# Design review: an antibody Fv against a Phyllobacterium DUF982 domain-containing protein

Target, the DUF982 domain-containing protein from Phyllobacterium: MRRLRFESVTVETRHVGRYRVIASVDAAADFLAHDWPTEKGPIHLRARIACLDALENALSADEAREAFIEAAKESGILIRDDR

Starting Fv, numbered sequentially along each chain: VH: DVQLQESGPSLVKPSQTLSLTCSVTGDSSRPDFESWIRKFPGNRLEYMGYVLDDGNIFYNPSLKSRISITRDTSKNQYYLDLNSVTTEDTATYYCANLRLNYWGQGTLVTVSA VL: DIVLTQSPATLSVTPGNSVSLSCRASQSSSRDVHWYQQKSHESPRLLIKFASIRRSGIPSRFSGSGSGTDFTLSINSVETEDFGMYFCQQIYNNLITFGGGTKLEIK

Backbone model:
């Protein structure tokens, strides 16, 4: 299984000047759970749920990607959306 | 597969604290989290709150002064405490995961003098 | 103030006929409305996520549609096992809210 890949999204990390490139649902779920650099809002929770649903094939990888992007926007950490 | 089961008293007196336990078993290769939901007589569902693996907690504002949700990760157990109950807290109480796709069987709690 | 209004409150149907259940949200939600079935003496069962995505194992006679504030659960050719309560559910600002439910009963 290729970890439900999607077009990459670049986000800020906890370390100033360091970014993370996220290109799969597994990577997004892990970043949301363990590496989120700021306070977590309601859209962060939605993104965690969306990633779990995608891993169970209840949501597409692209839908989970869009939820992740919205969480990154809420927290002001979105650097680049590679479409 | 994840399985959840509620346990605790079926009868509680007004003004006391209702305390319930949710026991979680089965395969959970992904992080999962505990929610509490109740169903009143008349079939109305109310989401009560959750606790996440990072300690983040949410309580329904209607309950926030009375509710406490905690976890014991070593036992795979989650706990609901609802303080100062009245007869209006009579309901069937369910634990479920955060995504609400796995539910316990429910336990009826009656609040009566 | 977050309210999900389900209508009708009770829907009587002869098995074999089709029905539609309505859920209206007071706060706009893209597709964050989910549908549950609860039969007597059972726990709620997730049917549909994100307005239209059927959970694995749910019969194809169940379908969902809608966005924004108006959502519909459709059941084509109702079977006797489908009778019971149906709830919609929304997530808005971390608050999970259920509708008041529609009771589907035999006519």
């Amino acid at each position: 299984m290729r970890r439900l890949r999607f077009e990459s999204v670049t986000v800020e990390t906890r370390h100033v000047g360091r970014y993370r490139v996220i290109a799969s649902v597994d990577a997004a779920a892990d970043f949301l759970a363990h590496d989120w650099p700021t306070e977590k809002g309601p859209i962060h929770l939605r993104a965690r749920i969306a990633c779990l649903d995608a891993l169970e094939n209840a949501l597409s990888a692209d839908e989970a990607r869009e939820a992740f992007i919205e969480a990154a926007k809420e927290s002001g950490i979105l650097i680049r959306d590679d479409r | 597969d994840v399985q959840l089961q509620e346990s605790g008293p079926s009868l509680v007196k007004p003004s006391q604290t209702l305390s319930l336990t949710c026991s979680v078993t089965g395969d959970s290769s992904r992080p999962d989290f505990e929610s509490w939901i109740r169903k009143f007589p008349g079939n109305r569902l109310e989401y009560m709150g959750y606790v996440l693996d990072d300690g983040n907690i949410f309580y329904n504002p209607s309950l926030k002064s009375r509710i406490s949700i905690t976890r014991d990760t070593s036992k795979n157990q989650y706990y609901l405490d609802l303080n100062s109950v009245t007869t209006e807290d009579t309901a069937t109480y369910y634990c479920a995961n955060l995504r609400l796709n796995y539910w316990g069987q429910g336990t009826l709690v009656t609040v009566s003098a | 103030d977050i309210v999900l209004t389900q209508s009708p409150a009770t829907l009587s149907v002869t098995p074999g006929n089709s029905v539609s259940l309505s859920c209206r949200a007071s706060q706009s939600s893209s597709r964050d409305v989910h549908w549950y079935q609860q039969k007597s003496h059972e726990s709620p069962r997730l049917l549909i996520k994100f307005a239209s995505i059927r959970r694995s194992g749910i019969p194809s006679r169940f379908s969902g549609s809608g966005s924004g504030t108006d959502f519909t659960l459709s059941i084509n050719s109702v079977e006797t096992e489908d009778f019971g309560m149906y709830f919609c559910q929304q997530i808005y600002n971390n608050l999970i809210t259920f509708g008041g439910g529609t009771k589907l009963e035999i006519k």

All structures and outcomes here are computed predictions, and none has been confirmed by experiment.

## 1. Light K49M/F50V

Looking at light K49M/F50V, the predicted effect on binding is unfavorable. The substitutions remove a framework positive charge and the neighboring aromatic ring in CDR-L2. Neither this variant nor the starting design can be placed reliably on the target, so contacts cannot explain the decline. The starting design remains the parent sequence.

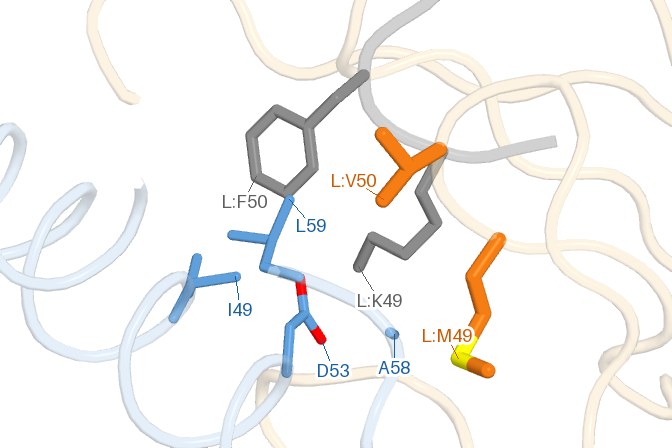
Light K49M/F50V near target I49, D53, A58 and L59, with old side chains in gray, new ones in orange and target residues in blue. Throughout, dashed lines are the polar contacts of just the one model drawn; the text counts only contacts that most of the models share.

## 2. Heavy L98F/N101L

When you put heavy L98F/N101L into the binder, predicted affinity falls. CDR-H3 gains an aromatic ring and trades a polar amide for leucine, but the added hydrophobic surface brings no dependable binding geometry. The parent sequence stays.

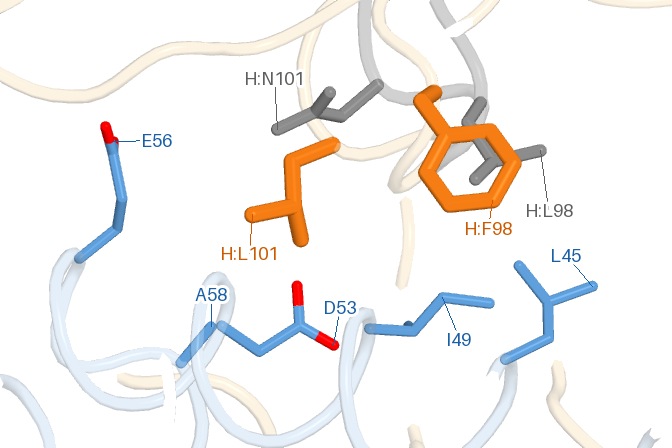
Heavy L98F/N101L with target L45, I49, D53, E56 and A58.

## 3. Heavy F33W/R99M

If you make heavy F33W/R99M, modelled binding goes down. The ring in CDR-H1 grows, and CDR-H3 loses a positive charge. With the complex still uncertain, neither bulk nor charge can be singled out, and both substitutions are dropped.

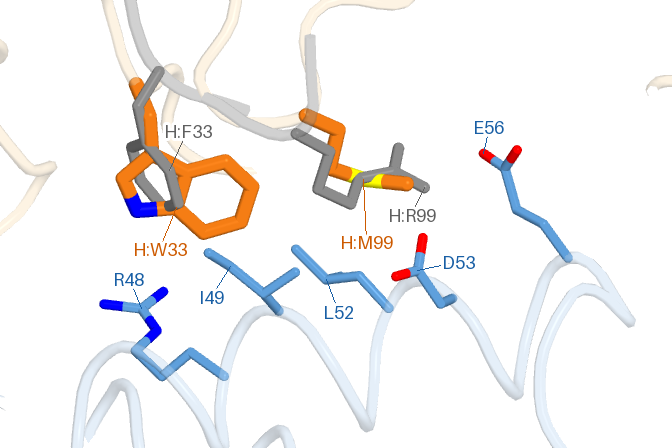
Heavy F33W/R99M with target R48, I49, L52, D53 and E56.

## 4. Light R31S/N93L

For light R31S/N93L, the computed binding verdict is roughly neutral. A long, charged side chain in CDR-L1 becomes a small polar one, while an amide in CDR-L3 becomes hydrophobic. The Fv still has no clear site, and the parent sequence is kept.

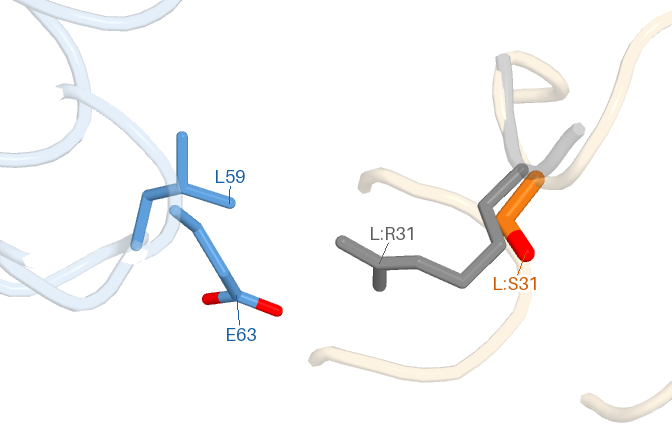
Light R31S with target L59 and E63.

## 5. Heavy P31N/L98R

With heavy P31N/L98R in the binder, expected affinity falls. Replacing proline may loosen CDR-H1, and arginine puts a charge at a hydrophobic position in CDR-H3. No trustworthy contacts are available to test either explanation, and the pair is set aside.

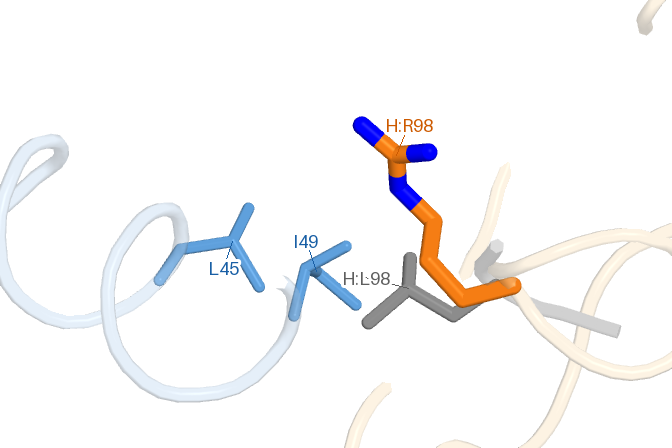
Heavy L98R with target L45 and I49.

## 6. Heavy L98R/R99T

Make heavy L98R/R99T, and predicted binding goes down. In effect, the CDR-H3 arginine moves back one position and the loop exchanges leucine for threonine, preserving its net charge. The docking remains unresolved, and the parent sequence stands.

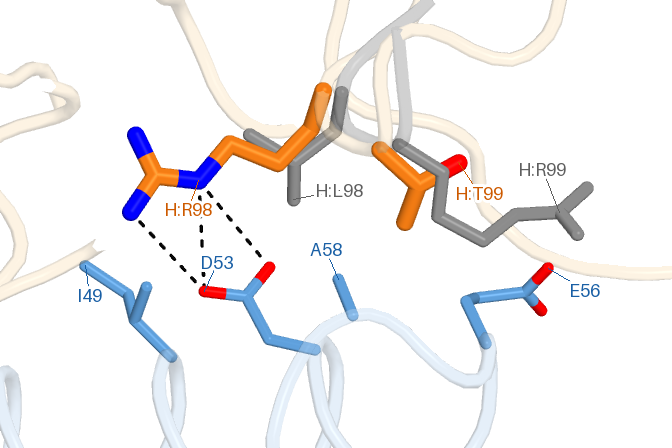
Heavy L98R/R99T with target I49, D53, E56 and A58, the parent overlaid on the variant's pose.

## 7. Heavy R30K/F33D

Looking at heavy R30K/F33D, the predicted effect on binding is about neutral. CDR-H1 keeps a positive charge at position 30 and swaps a ring for an acid at 33. Since neither design docks convincingly, the tie says little about what that ring could do in a formed interface. The variant is not adopted.

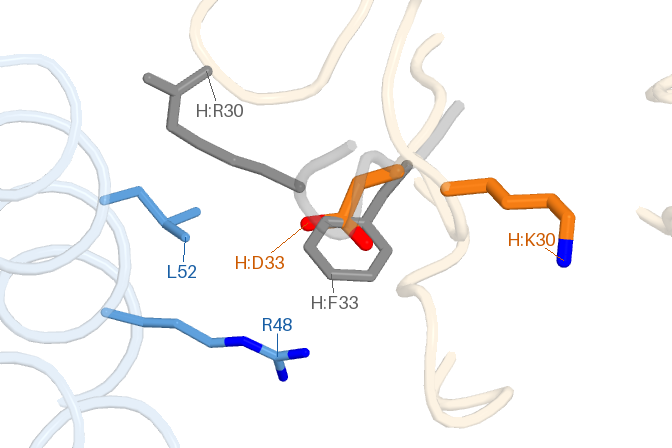
Heavy R30K/F33D with target R48 and L52, the parent overlaid on the variant's pose.

## 8. Heavy D53P/light R31K

When you introduce heavy D53P/light R31K, computed affinity falls. Proline removes a charge and constrains the CDR-H2 backbone, whereas the CDR-L1 substitution is conservative. Their effects cannot be separated, and the placement is too uncertain to help. Neither is retained.

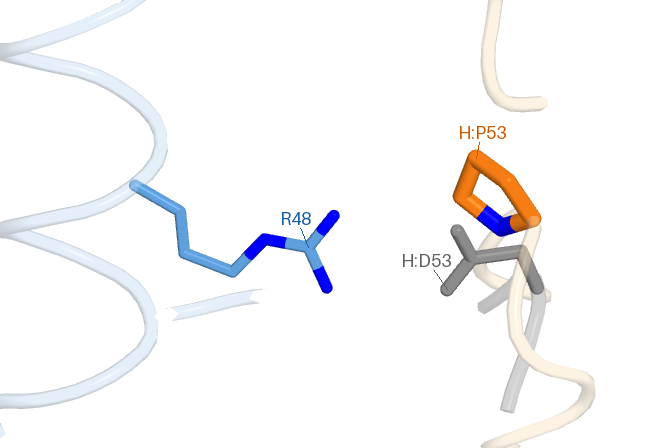
Heavy D53P with target R48.

## 9. Heavy D54S/light N94L

If you make heavy D54S/light N94L, binding is predicted to go down. CDR-H2 loses an acid and CDR-L3 gains a hydrophobic side chain. Neither position has a reliable target partner before or after, so the cause stays open and the parent sequence is unchanged.

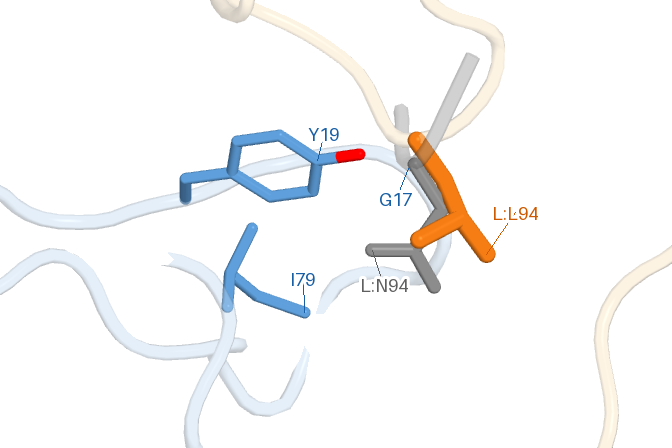
Light N94L with target G17, Y19 and I79, the parent overlaid on the variant's pose.

## 10. Heavy F33L/light F50D

For heavy F33L/light F50D, the modelled binding verdict is unfavorable. CDR-H1 and CDR-L2 each lose an aromatic ring, one to leucine and the other to an acid. This may remove useful packing surface, though there is no well-defined complex to show it. Both phenylalanines stay.

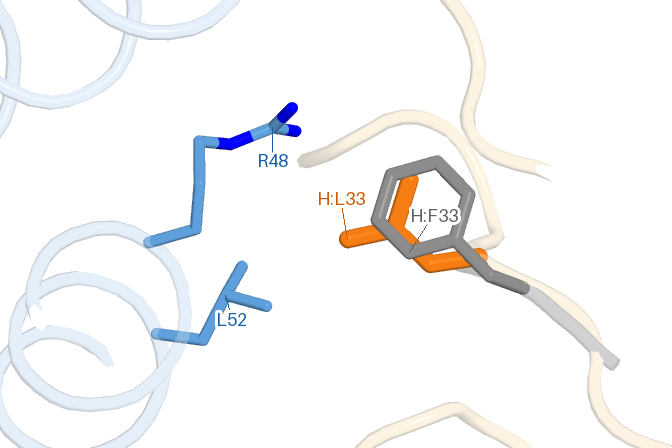
Heavy F33L with target R48 and L52.

## 11. Heavy L98I/light D32Y

When you put heavy L98I/light D32Y into the binder, predicted affinity rises sharply. The Fv now takes a well-defined position on a largely helical surface of the target. Heavy I98 in CDR-H3 rests against target I49. Light Y32 in CDR-L1 lies against target R46 and A67 and forms a hydrogen bond with target E70.

Tyrosine plausibly suits this spot because it offers both a broad ring and a hydrogen-bond donor, whereas aspartate could be repelled by target E70. Isoleucine branches closer to the backbone than leucine and may fit target I49 more closely. The substitutions arrive together, so the gain belongs to the pair, and this variant becomes the parent sequence.

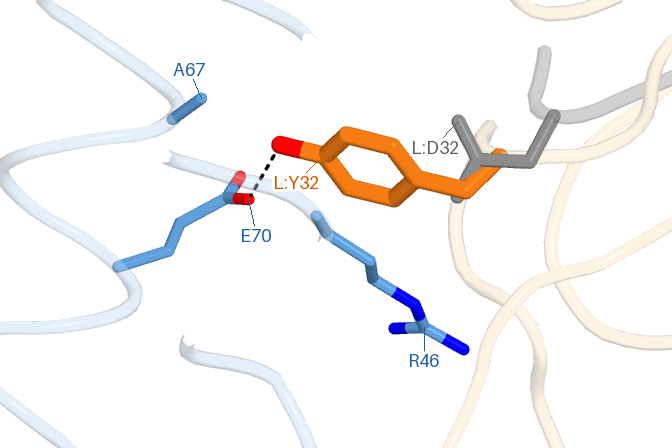
Light D32Y with target R46, A67 and E70.

## 12. Heavy I98E/light Y32Q

If you make heavy I98E/light Y32Q, modelled binding drops steeply, and the Fv loses its defined placement. Glutamate puts a charge where heavy I98 meets the hydrophobic target I49. Glutamine could still donate a hydrogen bond to target E70, but lacks the ring that covers target R46 and A67. Either change could account for the decline, and neither is kept.

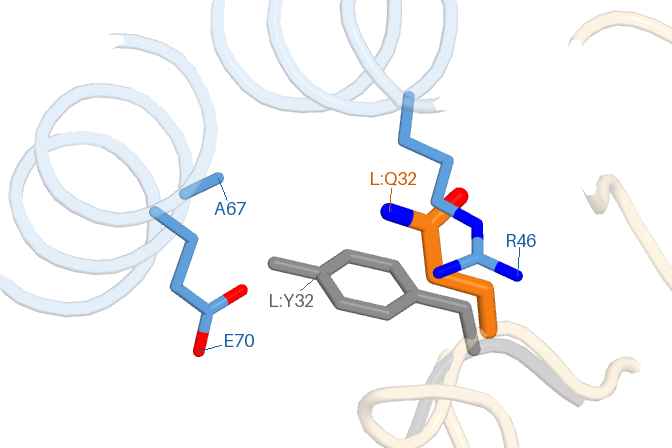
Light Y32Q with target R46, A67 and E70, the variant overlaid on the parent's pose.

## 13. Heavy I98W/light Y32Q

Looking at heavy I98W/light Y32Q, the predicted effect on binding is strongly unfavorable. The docking is again uncertain, even with a hydrophobic residue at heavy position 98. Tryptophan may be too large beside target I49, but this variant shares light Y32Q with the previous one, so losing tyrosine could explain both. Heavy I98 and light Y32 stay.

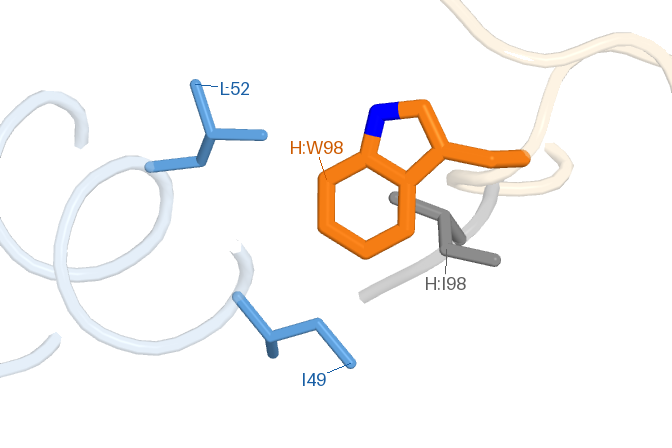
Heavy I98W with target I49 and L52.

## 14. Heavy L52D/light I91V

With heavy L52D/light I91V in the binder, expected affinity rises. In CDR-H2, heavy L52 only grazes target R48, while the new aspartate forms a salt bridge with it. In CDR-L3, light I91 contacts target L45 and R46; the smaller valine sits against target L45 and I49 and keeps the backbone hydrogen bond to target R46.

Elsewhere, heavy D54 gains a hydrogen bond to target H34, heavy R30 leaves target L55, and light R31 loses its salt bridge with target E70. Charge pairing at CDR-H2 and a better hydrophobic fit at CDR-L3 may outweigh those losses, although neither substitution is tested alone. Both enter the parent sequence.

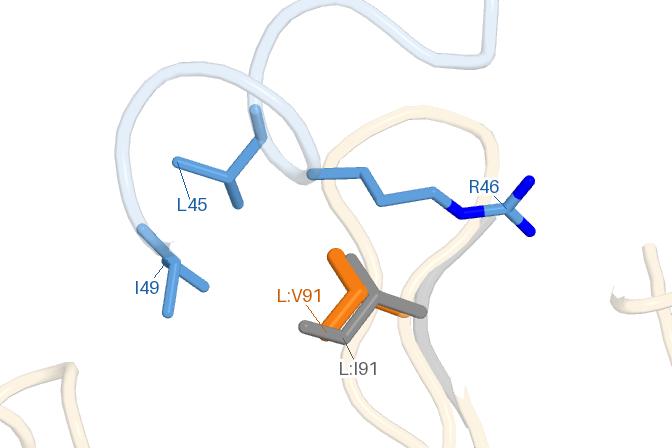
Light I91V with target L45, R46 and I49.

## 15. Light N94L/L95P

Make light N94L/L95P, and computed binding goes down sharply. Light L94 sits against target P42 and L45, which the asparagine only brushes, while light position 95 has no persistent target contact as either residue. Heavy I98 also reaches target L45, and heavy R99 gains a salt bridge with target E56.

However, light Y32 loses both its contact with target A67 and its hydrogen bond to target E70, and light K49 shifts its packing from target D53 to A58. Proline may reshape CDR-L3, or the new leucine may nudge the light chain aside. The added contacts apparently do not compensate, and the parent sequence is kept.

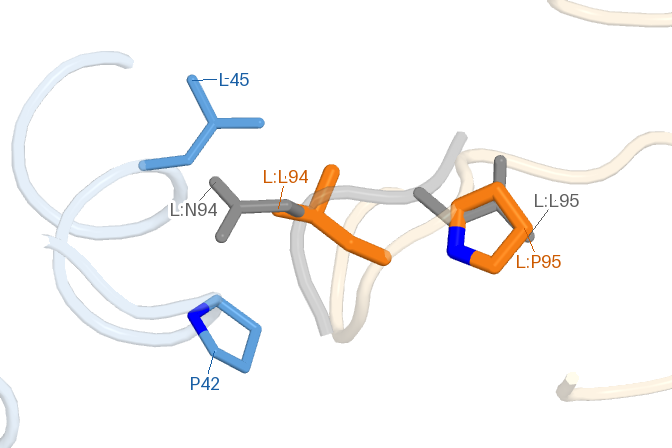
Light N94L/L95P with target P42 and L45, the parent overlaid on the variant's pose.

## 16. Heavy F33D/D53E

For heavy F33D/D53E, the predicted binding verdict is strongly unfavorable, and the complex is no longer well defined. In the parent sequence, heavy F33 nestles against target L45, R48 and L52, while heavy D53 has no lasting target partner. Losing the ring is therefore the likelier cause, since aspartate cannot replace its packing against two leucines.

Heavy F33D also appears in the roughly neutral variant 7, where there may have been no settled interface to lose. Neither substitution is carried forward.

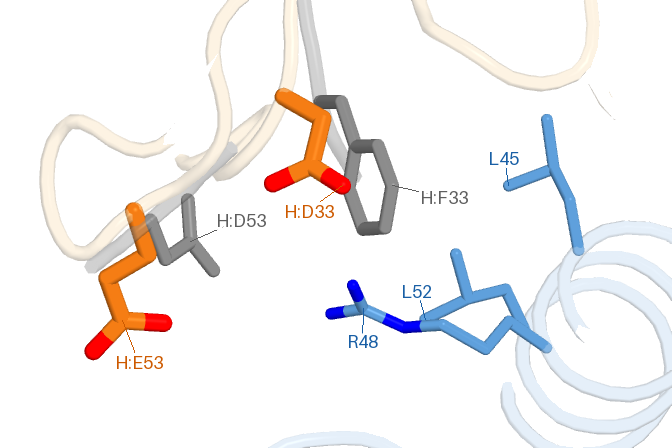
Heavy F33D/D53E with target L45, R48 and L52, the variant overlaid on the parent's pose.

## The resulting design

Variant 14 is the best overall, carrying heavy L52D/L98I and light D32Y/I91V. Its interface is modelled with confidence, and its predicted binding is far better than that of the starting design.

Final sequence: VH: DVQLQESGPSLVKPSQTLSLTCSVTGDSSRPDFESWIRKFPGNRLEYMGYVDDDGNIFYNPSLKSRISITRDTSKNQYYLDLNSVTTEDTATYYCANIRLNYWGQGTLVTVSA VL: DIVLTQSPATLSVTPGNSVSLSCRASQSSSRYVHWYQQKSHESPRLLIKFASIRRSGIPSRFSGSGSGTDFTLSINSVETEDFGMYFCQQVYNNLITFGGGTKLEIK

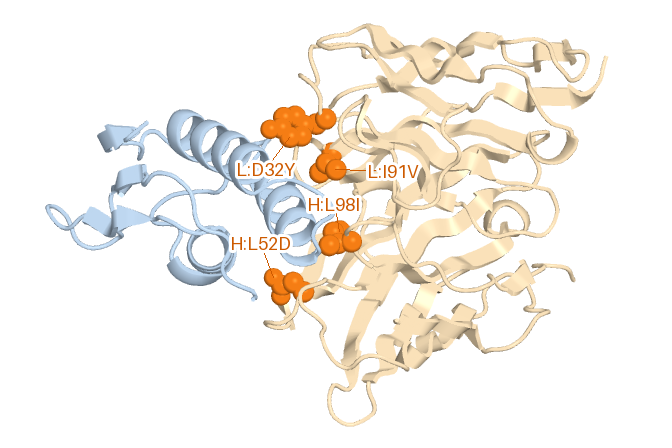
The whole final complex, with the target in pale blue, the binder in pale orange and side chains that differ from the start as orange spheres.

## What this target wants from a binder

The predictions favor hydrophobic cover for the helical patch formed by target L45, I49 and L52. Aromatic heavy F33 and Y50 meet target L45, with heavy F33 also reaching target L52, while branched, aliphatic heavy I98 and light V91 meet target I49. They also favor tyrosine at light 32, combining packing against target R46 and A67 with a hydrogen bond to target E70.

Around this patch, the favored design pairs complementary polar groups. Acidic heavy D52 and D54 engage target R48 and H34 respectively, and basic heavy R99 and light K49 both form salt bridges with target D53. Aromatic residues extend the interface: light F50 lies against target A50 and L59, and light Y92 against target P42 and I43. Light N93 adds a hydrogen bond between its backbone and that of target P42.

Because every variant changes two residues, preferences at single positions remain inferences. With that limit, the predictions favor keeping the rings at heavy 33 and light 32 and 50, avoiding charged or aromatic residues at heavy 98, and avoiding CDR-L3 changes that add contacts at the cost of the hydrogen bond between light Y32 and target E70.